# Shaping a nanobody against a putative membrane protein from Propionispora

The starting design is a 118-residue nanobody (VHH) that sits against a largely helical surface of a putative membrane protein from Propionispora. All structures here are modeled, and every effect on binding is a prediction rather than a measurement.

Target sequence, possibly a single domain: MSFIDGYIRFFLGIPGQMAFDLAKDYQYAIYAFGFVYGIFVTMGAYNYRTILPRCSERFIAERLQHIKRPEGGISYEETEQIIADWKQMINSLPKYMCIMGKRDYWVVWPDGDEYAEKLRIDHGYIKKIHDRLQQQS

Starting design: QVQLVETGGGLVQAGGSLRLSCATSGFISNNNLAGWYRQAPGKERELVASIIPGVPPRYADSVKGRFTISRDNAKNTISLEMNSLKPDDTAVYYCNIYDLLDPDYNNWGQGTQVTVSS

Structure prediction before any mutation:
């Protein structure tokens, strides 16, 4: 025990000494937890900004390829089915595909309904992608 | 690197059945979208069936109810069971696997011929 540690313990009360000793005993566990948390926050932010939007666009574009029409229209029921399929795909993702947006204090684990809200995957989004694909053909 | 090998094609009479298999040299992950495509002479390649874990399989309207796509992660294979075959199903069938999370992981097989006689 260093001189400084002994000095601190001398001026702390019994409850203070117990709290100080507990903090010293778990300091590396605290560092490890902070490191792991930082990794998840970094992954979550990257997934939210880059990976999930890109993955979602590719998935939806693939599903729209099953709905090719000369007229180029898309029905409400078809968009609802694509969103439901997308939500099921999200629910099957591994835990490291968590996200963290600006309003979150904690990472959000894969959940189709919650991700649809945070990533704004709705009927308007599906229609936008559909219209873009029709213009490119 | 990753190679896909289609097997199971051949000549079959109308109303018959075939089972196509796609073996991959690489690992099939839950993020892989697998599909079967076909290309008849003089036509564009069309998507026949697709599958991703956790989502019901999707089929082209022309094959719905007759074809079944399945996936065996333990054997790294994608299968297409084709029943009630029609002459219109005659085409070269291709297996495709791509990763929704990695745009560079998009692999095609060399194709297998399926011919349905009248």
């Amino acid at each position: 025990m260093s001189f400084i540690d002994g000095y601190i313990r001398f001026f702390l009360g019994i409850p203070g000494q117990m709290a100080f000793d507990l903090a010293k005993d778990y300091q590396y566990a605290i560092y490890a937890f902070g490191f792991v948390y930082g990794i998840f926050v970094t992954m979550g932010a990257y997934n939210y900004r880059t990976i999930l939007p890109r993955c979602s666009e590719r998935f939806i574009a693939e599903r729209l390829q099953h709905i090719k029409r000369p007229e180029g229209g898309i029905s409400y029921e078809e968009t609802e089915q694509i969103i439901a399929d997308w939500k099921q795909m999200i629910n099957s993702l591994p835990k490291y595909m968590c996200i963290m947006g600006k309003r979150d204090y904690w990472v959000v684990w894969p959940d189709g309904d919650e991700y649809a809200e945070k990533l704004r995957i709705d009927h308007g989004y599906i229609k936008k992608i559909h219209d873009r694909l029709q213009q490119q053909s | 690197q990753v190679q896909l090998v289609e097997t199971g094609g051949g000549l079959v009479q109308a109303g018959g059945s075939l089972r196509l298999s796609c073996a991959t040299s690489g690992f099939i992950s839950n993020n892989n979208l697998a599909g079967w495509y076909r290309q008849a002479p003089g036509k564009e390649r069309e998507l026949v069936a697709s599958i991703i874990p956790g989502v019901p399989p999707r089929y082209a309207d022309s094959v719905k109810g007759r074809f079944t796509i399945s996936r065996d992660n333990a054997k790294n294979t994608i299968s297409l069971e084709m029943n009630s075959l029609k002459p219109d199903d005659t085409a070269v069938y291709y297996c495709n696997i791509y990763d929704l999370l990695d745009p560079d992981y998009n692999n095609w097989g060399q194709g297998t011929q399926v011919t349905v006689s009248s």

Numbering is sequential along each chain and follows no antibody scheme. Substitutions always refer to the binder, and each chain has its own R58.

In CDR1, binder L33 rests on target E62, while framework L47 lies against target H66. In CDR2, S50 hydrogen-bonds to target E62 and H66, and V55 meets target D85, Q88 and M89. Binder R58 forms a salt bridge with target D85 but lies near the like-charged target R63. In CDR3, Y98 and D99 engage target R58, L100 touches target F59 and M89, and L101 touches target C55 and M97.

## Trial 1: D104Y

Judged against the running best, D104Y confers no appreciable change in predicted binding. Neither aspartate nor tyrosine makes steady target contact from this CDR3 position, which may explain the indifference to a lost charge and an added ring. The starting design remains the running best.

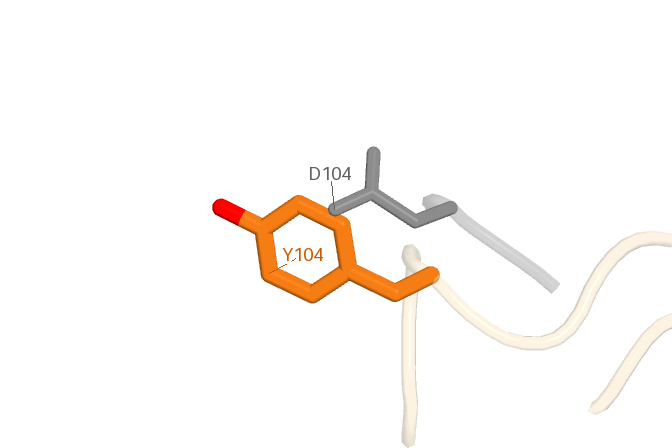
D104Y, with the old side chain in gray and the new in orange; target residues, blue in these close-ups, are too distant to be drawn here. Here and below, any dashes link polar atoms that lie close in one sampled model; the discussion ignores those that don't recur across predictions.

## Trial 2: S50W, R58G and Y98M

S50W, R58G and Y98M leave the nanobody a weaker predicted binder. No reliable pose emerges. The set removes the serine hydroxyl that bonds to target E62 and H66, the arginine that pairs with target D85, and the ring against target R58. Any of these losses could matter, and the set is dropped.

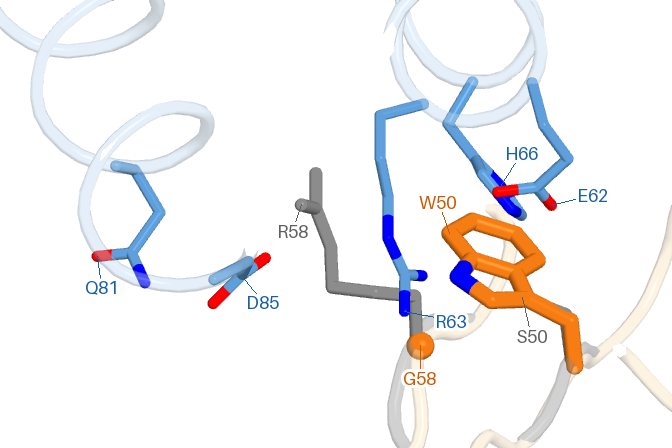
S50W and R58G, laid onto the earlier design's pose, with target E62, R63, H66, Q81 and D85.

## Trial 3: I28L, I52F and L101M

The modeled interaction of the I28L, I52F and L101M variant gains strength over the running best. In CDR2, F52 settles against target F59 and M89, which isoleucine only grazed. In CDR3, M101 keeps target C55 and M97 and adds L93. CDR1 position 28 has no steady contact either way. Fuller hydrophobic packing is a plausible cause, though this trial cannot divide the credit. All three substitutions are carried forward.

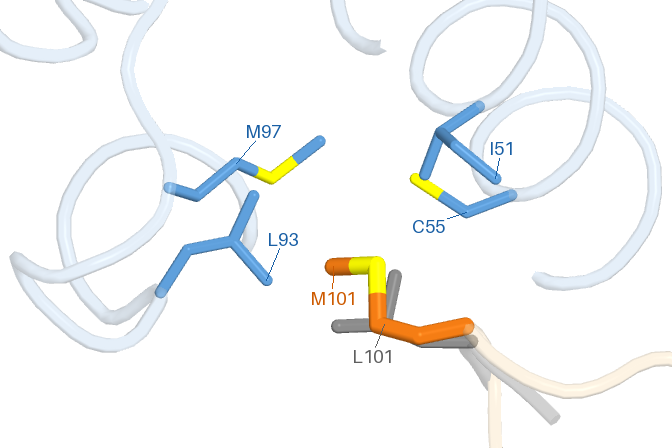
L101M with target I51, C55, L93 and M97.

## Trial 4: F52E

F52E marks a large regression from the running best in predicted binding. The variant has no dependable pose. Glutamate replaces the ring that lay against target F59 and M89, and a carboxylate probably pays heavily to shed water beside such nonpolar residues. F52 stays.

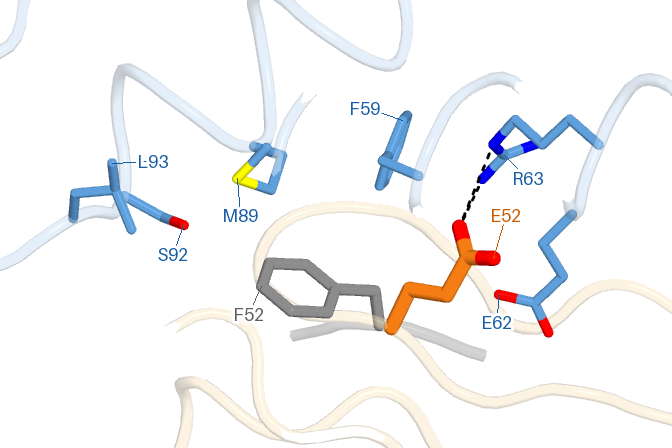
F52E with target F59, E62, R63, M89, S92 and L93.

## Trial 5: V55L

Compared with the running best, V55L leaves predicted binding about the same. This CDR2 side chain still meets target D85 and Q88, but leucine touches F59 where valine touched M89. Binder G54 gains a backbone hydrogen bond to target Q88, while binder D99 loses its bond to target R58. The exchanges seem to cancel, and V55 is retained.

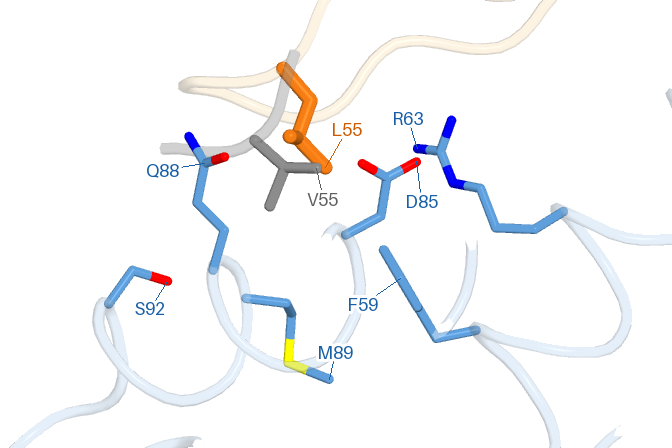
V55L with target F59, R63, D85, Q88, M89 and S92.

## Trial 6: Y105K

Y105K makes the nanobody a weaker binder in the model. The CDR3 tyrosine only brushes target R58, and lysine has no steady contact. Despite some new contacts elsewhere, binder S50 loses its hydrogen bonds to target E62 and H66, and binder D99 its bond to target R58. The harm may therefore be indirect, through a shifted loop or pose. Y105 stays.

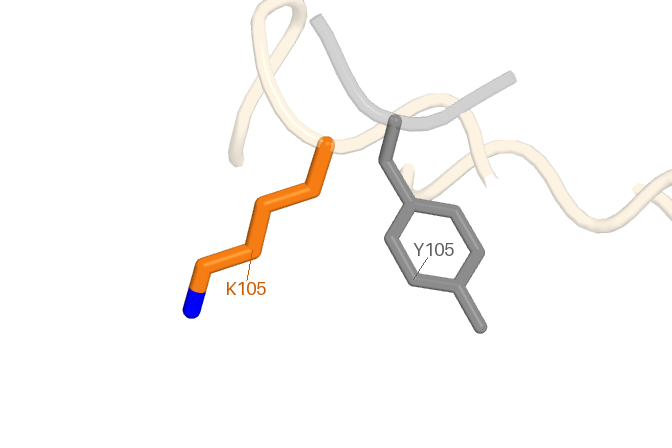
Y105K, with no target residue near enough to be drawn.

## Trial 7: L33N and Y98F

The interaction made by the L33N and Y98F variant is predicted to be stronger than that of the running best. Leucine merely rested on target E62, whereas the amide of N33 hydrogen-bonds to E62 and R63, a natural match for these charged residues. F98 keeps its contact with target R58 and adds E62. Binder R58 also no longer crowds the positive charge of target R63. The substitutions are not separated, and both are carried forward.

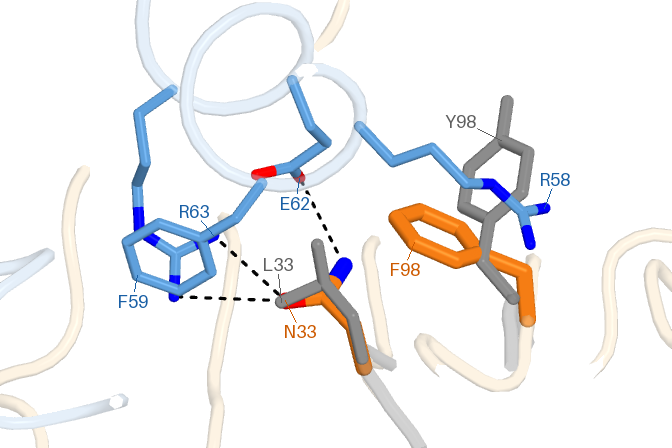
L33N and Y98F with target R58, F59, E62 and R63.

## Trial 8: F52I

F52I is a large step back from the running best in computed binding. The ring against target F59 and M89 is gone, and no convincing pose is found. Isoleucine is hydrophobic too, so the size or flatness of phenylalanine appears to matter. The starting design accommodated I52, which suggests that its cost depends on the surrounding residues. F52 is kept.

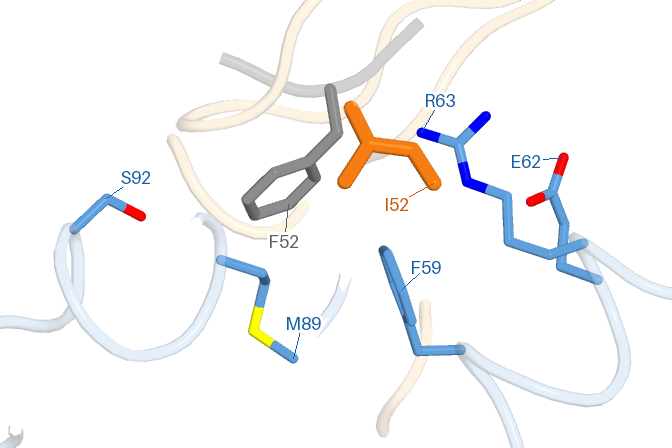
F52I with target F59, E62, R63, M89 and S92.

## Trial 9: D99Q

Judged against the running best, D99Q confers diminished predicted binding. D99 makes a backbone hydrogen bond with target R58, whereas glutamine hardly reaches that residue. Aspartate may hold CDR3 in a suitable shape, or its charge may complement the arginine. D99 stays.

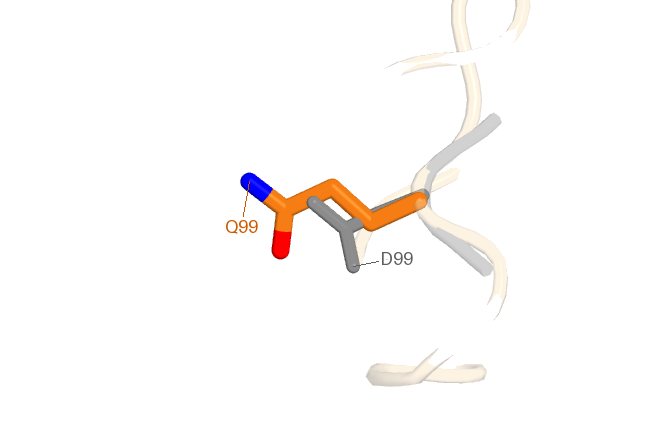
D99Q, with no target residue close enough to appear.

## Trial 10: S50P

S50P leaves the design a weaker predicted binder. Proline lies against target R63 but has no hydroxyl to maintain the hydrogen bonds to target E62 and H66. Packing seems a poor replacement for polar bonding here, and proline may also strain the backbone. S50 is retained.

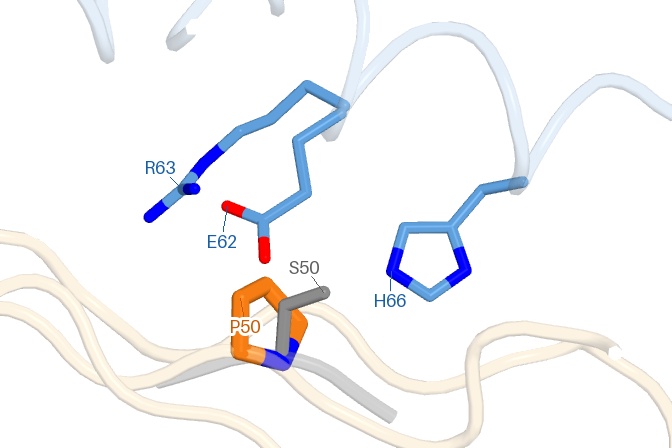
S50P with target E62, R63 and H66.

## Trial 11: S50Y and F52L

The modeled interaction of the S50Y and F52L variant loses a great deal of strength against the running best. No pose can be assigned with confidence. Tyrosine may be too bulky for the serine's place beside target E62 and H66, and leucine may not cover target F59 and M89 as the ring does. Either could be responsible, and neither is kept.

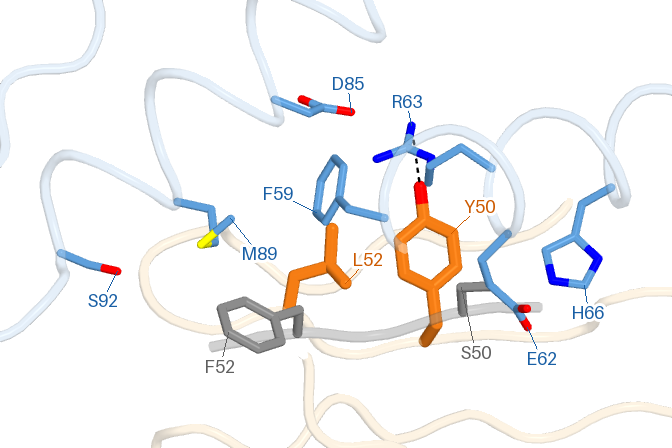
F52L and S50Y with target F59, E62, R63, H66, D85, M89 and S92.

## Trial 12: F98D

F98D is a regression from the running best in predicted binding. Aspartate forms a salt bridge with target R58 but gives up the ring's packing against R58 and E62. It also puts negative charge near the acidic E62. The ion pair apparently does not repay these costs, so F98 stays.

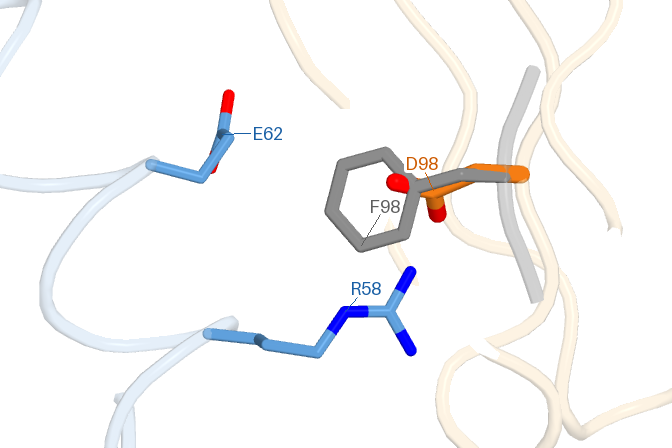
F98D with target R58 and E62.

## Trial 13: N31D and D99Y

Relative to the running best, N31D and D99Y reduce predicted binding. CDR1 position 31 remains peripheral, grazing target Y96 instead of L93 and P94. Y99 has no steady contact, so the backbone bond to target R58 disappears, and binder S50 trades target E62 for R63. The result is consistent with D99Q, although N31D may contribute. Both substitutions are discarded.

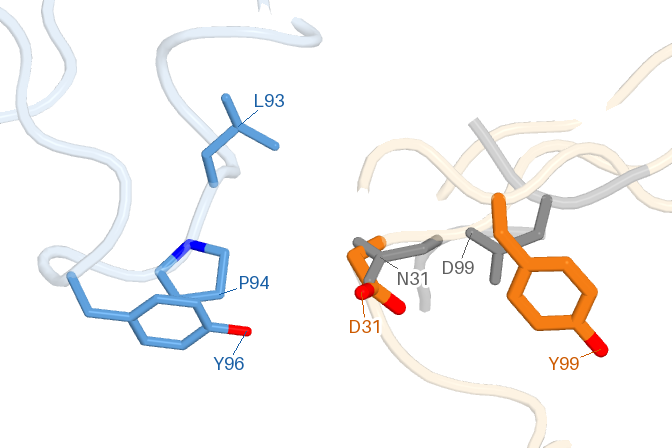
N31D and D99Y with target L93, P94 and Y96.

## Trial 14: P53R, R58S and F98Y

P53R, R58S and F98Y leave the nanobody a much weaker predicted binder. R53, like the proline, only skims target S92. Binder S58 hydrogen-bonds to target H66, and Y98 to target E62, but the salt bridge with target D85 is gone. So are the bonds from binder N33 to target R63 and from binder S50 to target H66. These losses plausibly outweigh the gains, though no single substitution can be blamed. None is kept.

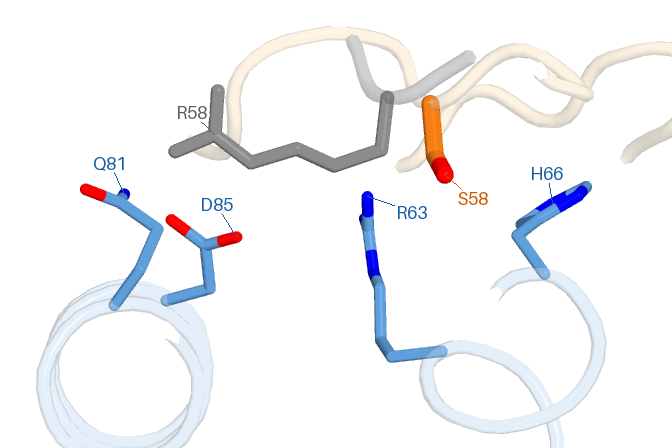
Binder R58S with target R63, H66, Q81 and D85.

## Trial 15: L100N

The computed interaction of the L100N variant gains strength over the running best. Leucine touched target C55, F59 and M89, while asparagine keeps only M89, so its own contacts do not explain the gain. Around it, binder F98 takes up target F59 as F52 and V55 release it. Binder P103 now meets target C55 and makes a backbone hydrogen bond with target R58. Asparagine may let CDR3 settle more favorably, and it is carried forward.

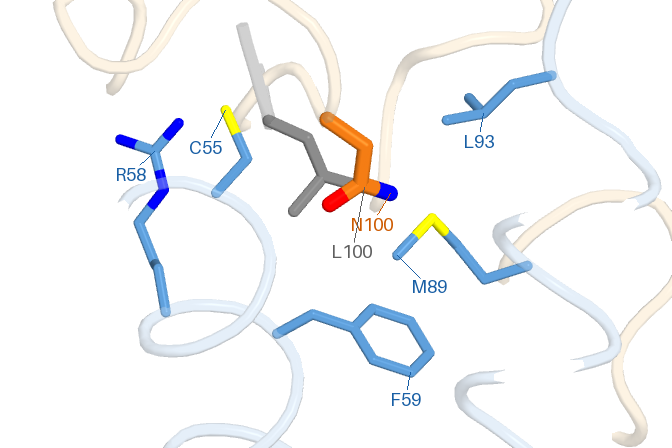
L100N with target C55, R58, F59, M89 and L93.

## Trial 16: N33Y, I51M and N100D

N33Y, I51M and N100D together fall far below the running best in predicted binding. The model gives no trustworthy pose. Tyrosine displaces the amide that bonds to target E62 and R63, and aspartate brings charge beside the nonpolar target M89. Binder I51 had only marginal contact with target R63. The causes cannot be separated, and the set is dropped.

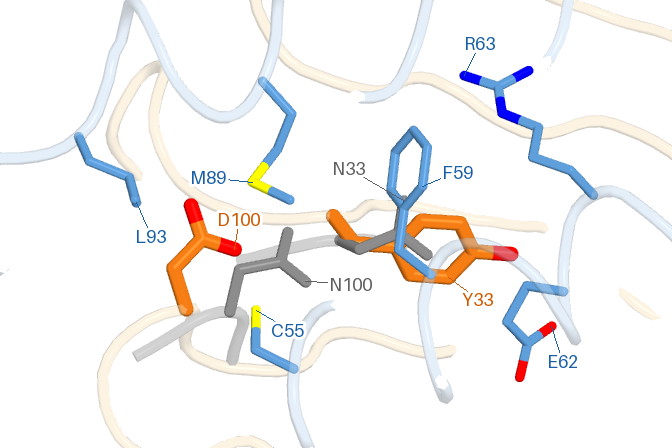
N100D and N33Y with target C55, F59, E62, R63, M89 and L93.

## Trial 17: P53A

Judged against the running best, P53A confers diminished binding in the model. Proline scarcely touches target S92 and alanine has no steady contact, so the contacts explain little. The rigid proline may help position neighboring binder F52. P53 stays.

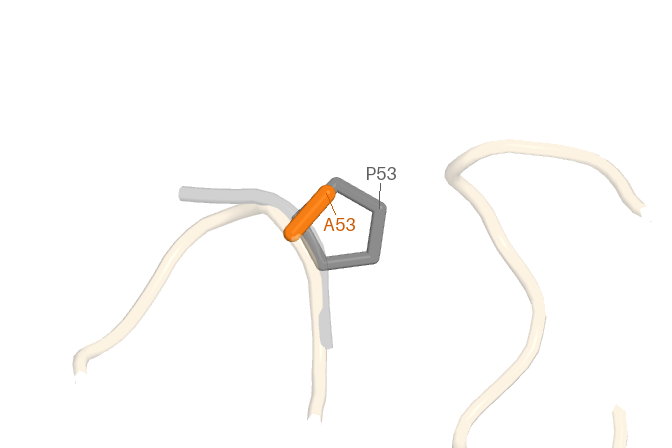
P53A, with no target residue within drawing range.

## The final design

The best design overall comes from trial 15 and carries I28L, L33N, I52F, Y98F, L100N and L101M. Its predicted binding is far better than that of the start, and its modeled interface is moderately confident.

Final design: QVQLVETGGGLVQAGGSLRLSCATSGFLSNNNNAGWYRQAPGKERELVASIFPGVPPRYADSVKGRFTISRDNAKNTISLEMNSLKPDDTAVYYCNIFDNMDPDYNNWGQGTQVTVSS

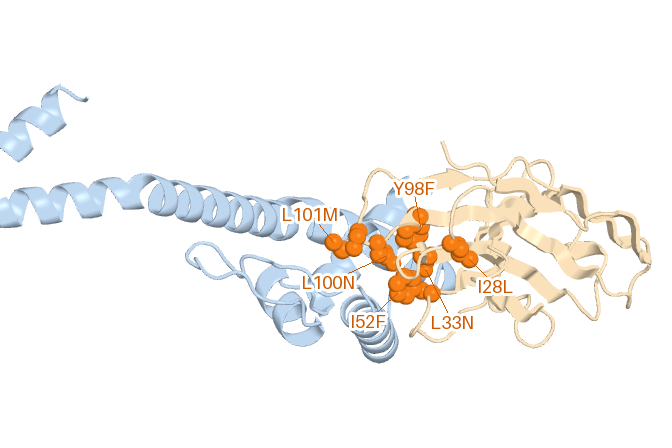
The final complex, with the target in pale blue, the binder in pale orange and the side chains that differ from the start as orange spheres.

## What this target wants from a binder

The predictions favor aromatic packing alongside compact polar residues. Binder F52 covers target M89, with V55 alongside, and F98 lies across target R58, F59 and E62. Flexible, nonpolar M101 meets target L93 and Y96. On the polar side, binder N33 hydrogen-bonds to target E62 and R63, S50 bonds to target R63 and H66, and binder R58 pairs with target D85. Support for N33, M101 and binder R58 comes from combined substitutions and is less direct.

In CDR3, the predictions favor aspartate at 99, asparagine over leucine at 100, and tyrosine over lysine at 105. Binder D99, D102, P103 and Y105 all make backbone hydrogen bonds with target R58. Binder D104, whose replacement made little difference in the starting design, now forms a salt bridge with target R54, and framework E44 forms one with target K68.

The predictions disfavor replacing F52 with an acidic or smaller aliphatic residue, putting aspartate at 98, or exchanging P53 for alanine. At position 50, proline is unfavorable, and large aromatic residues appear only in variants predicted to bind less well.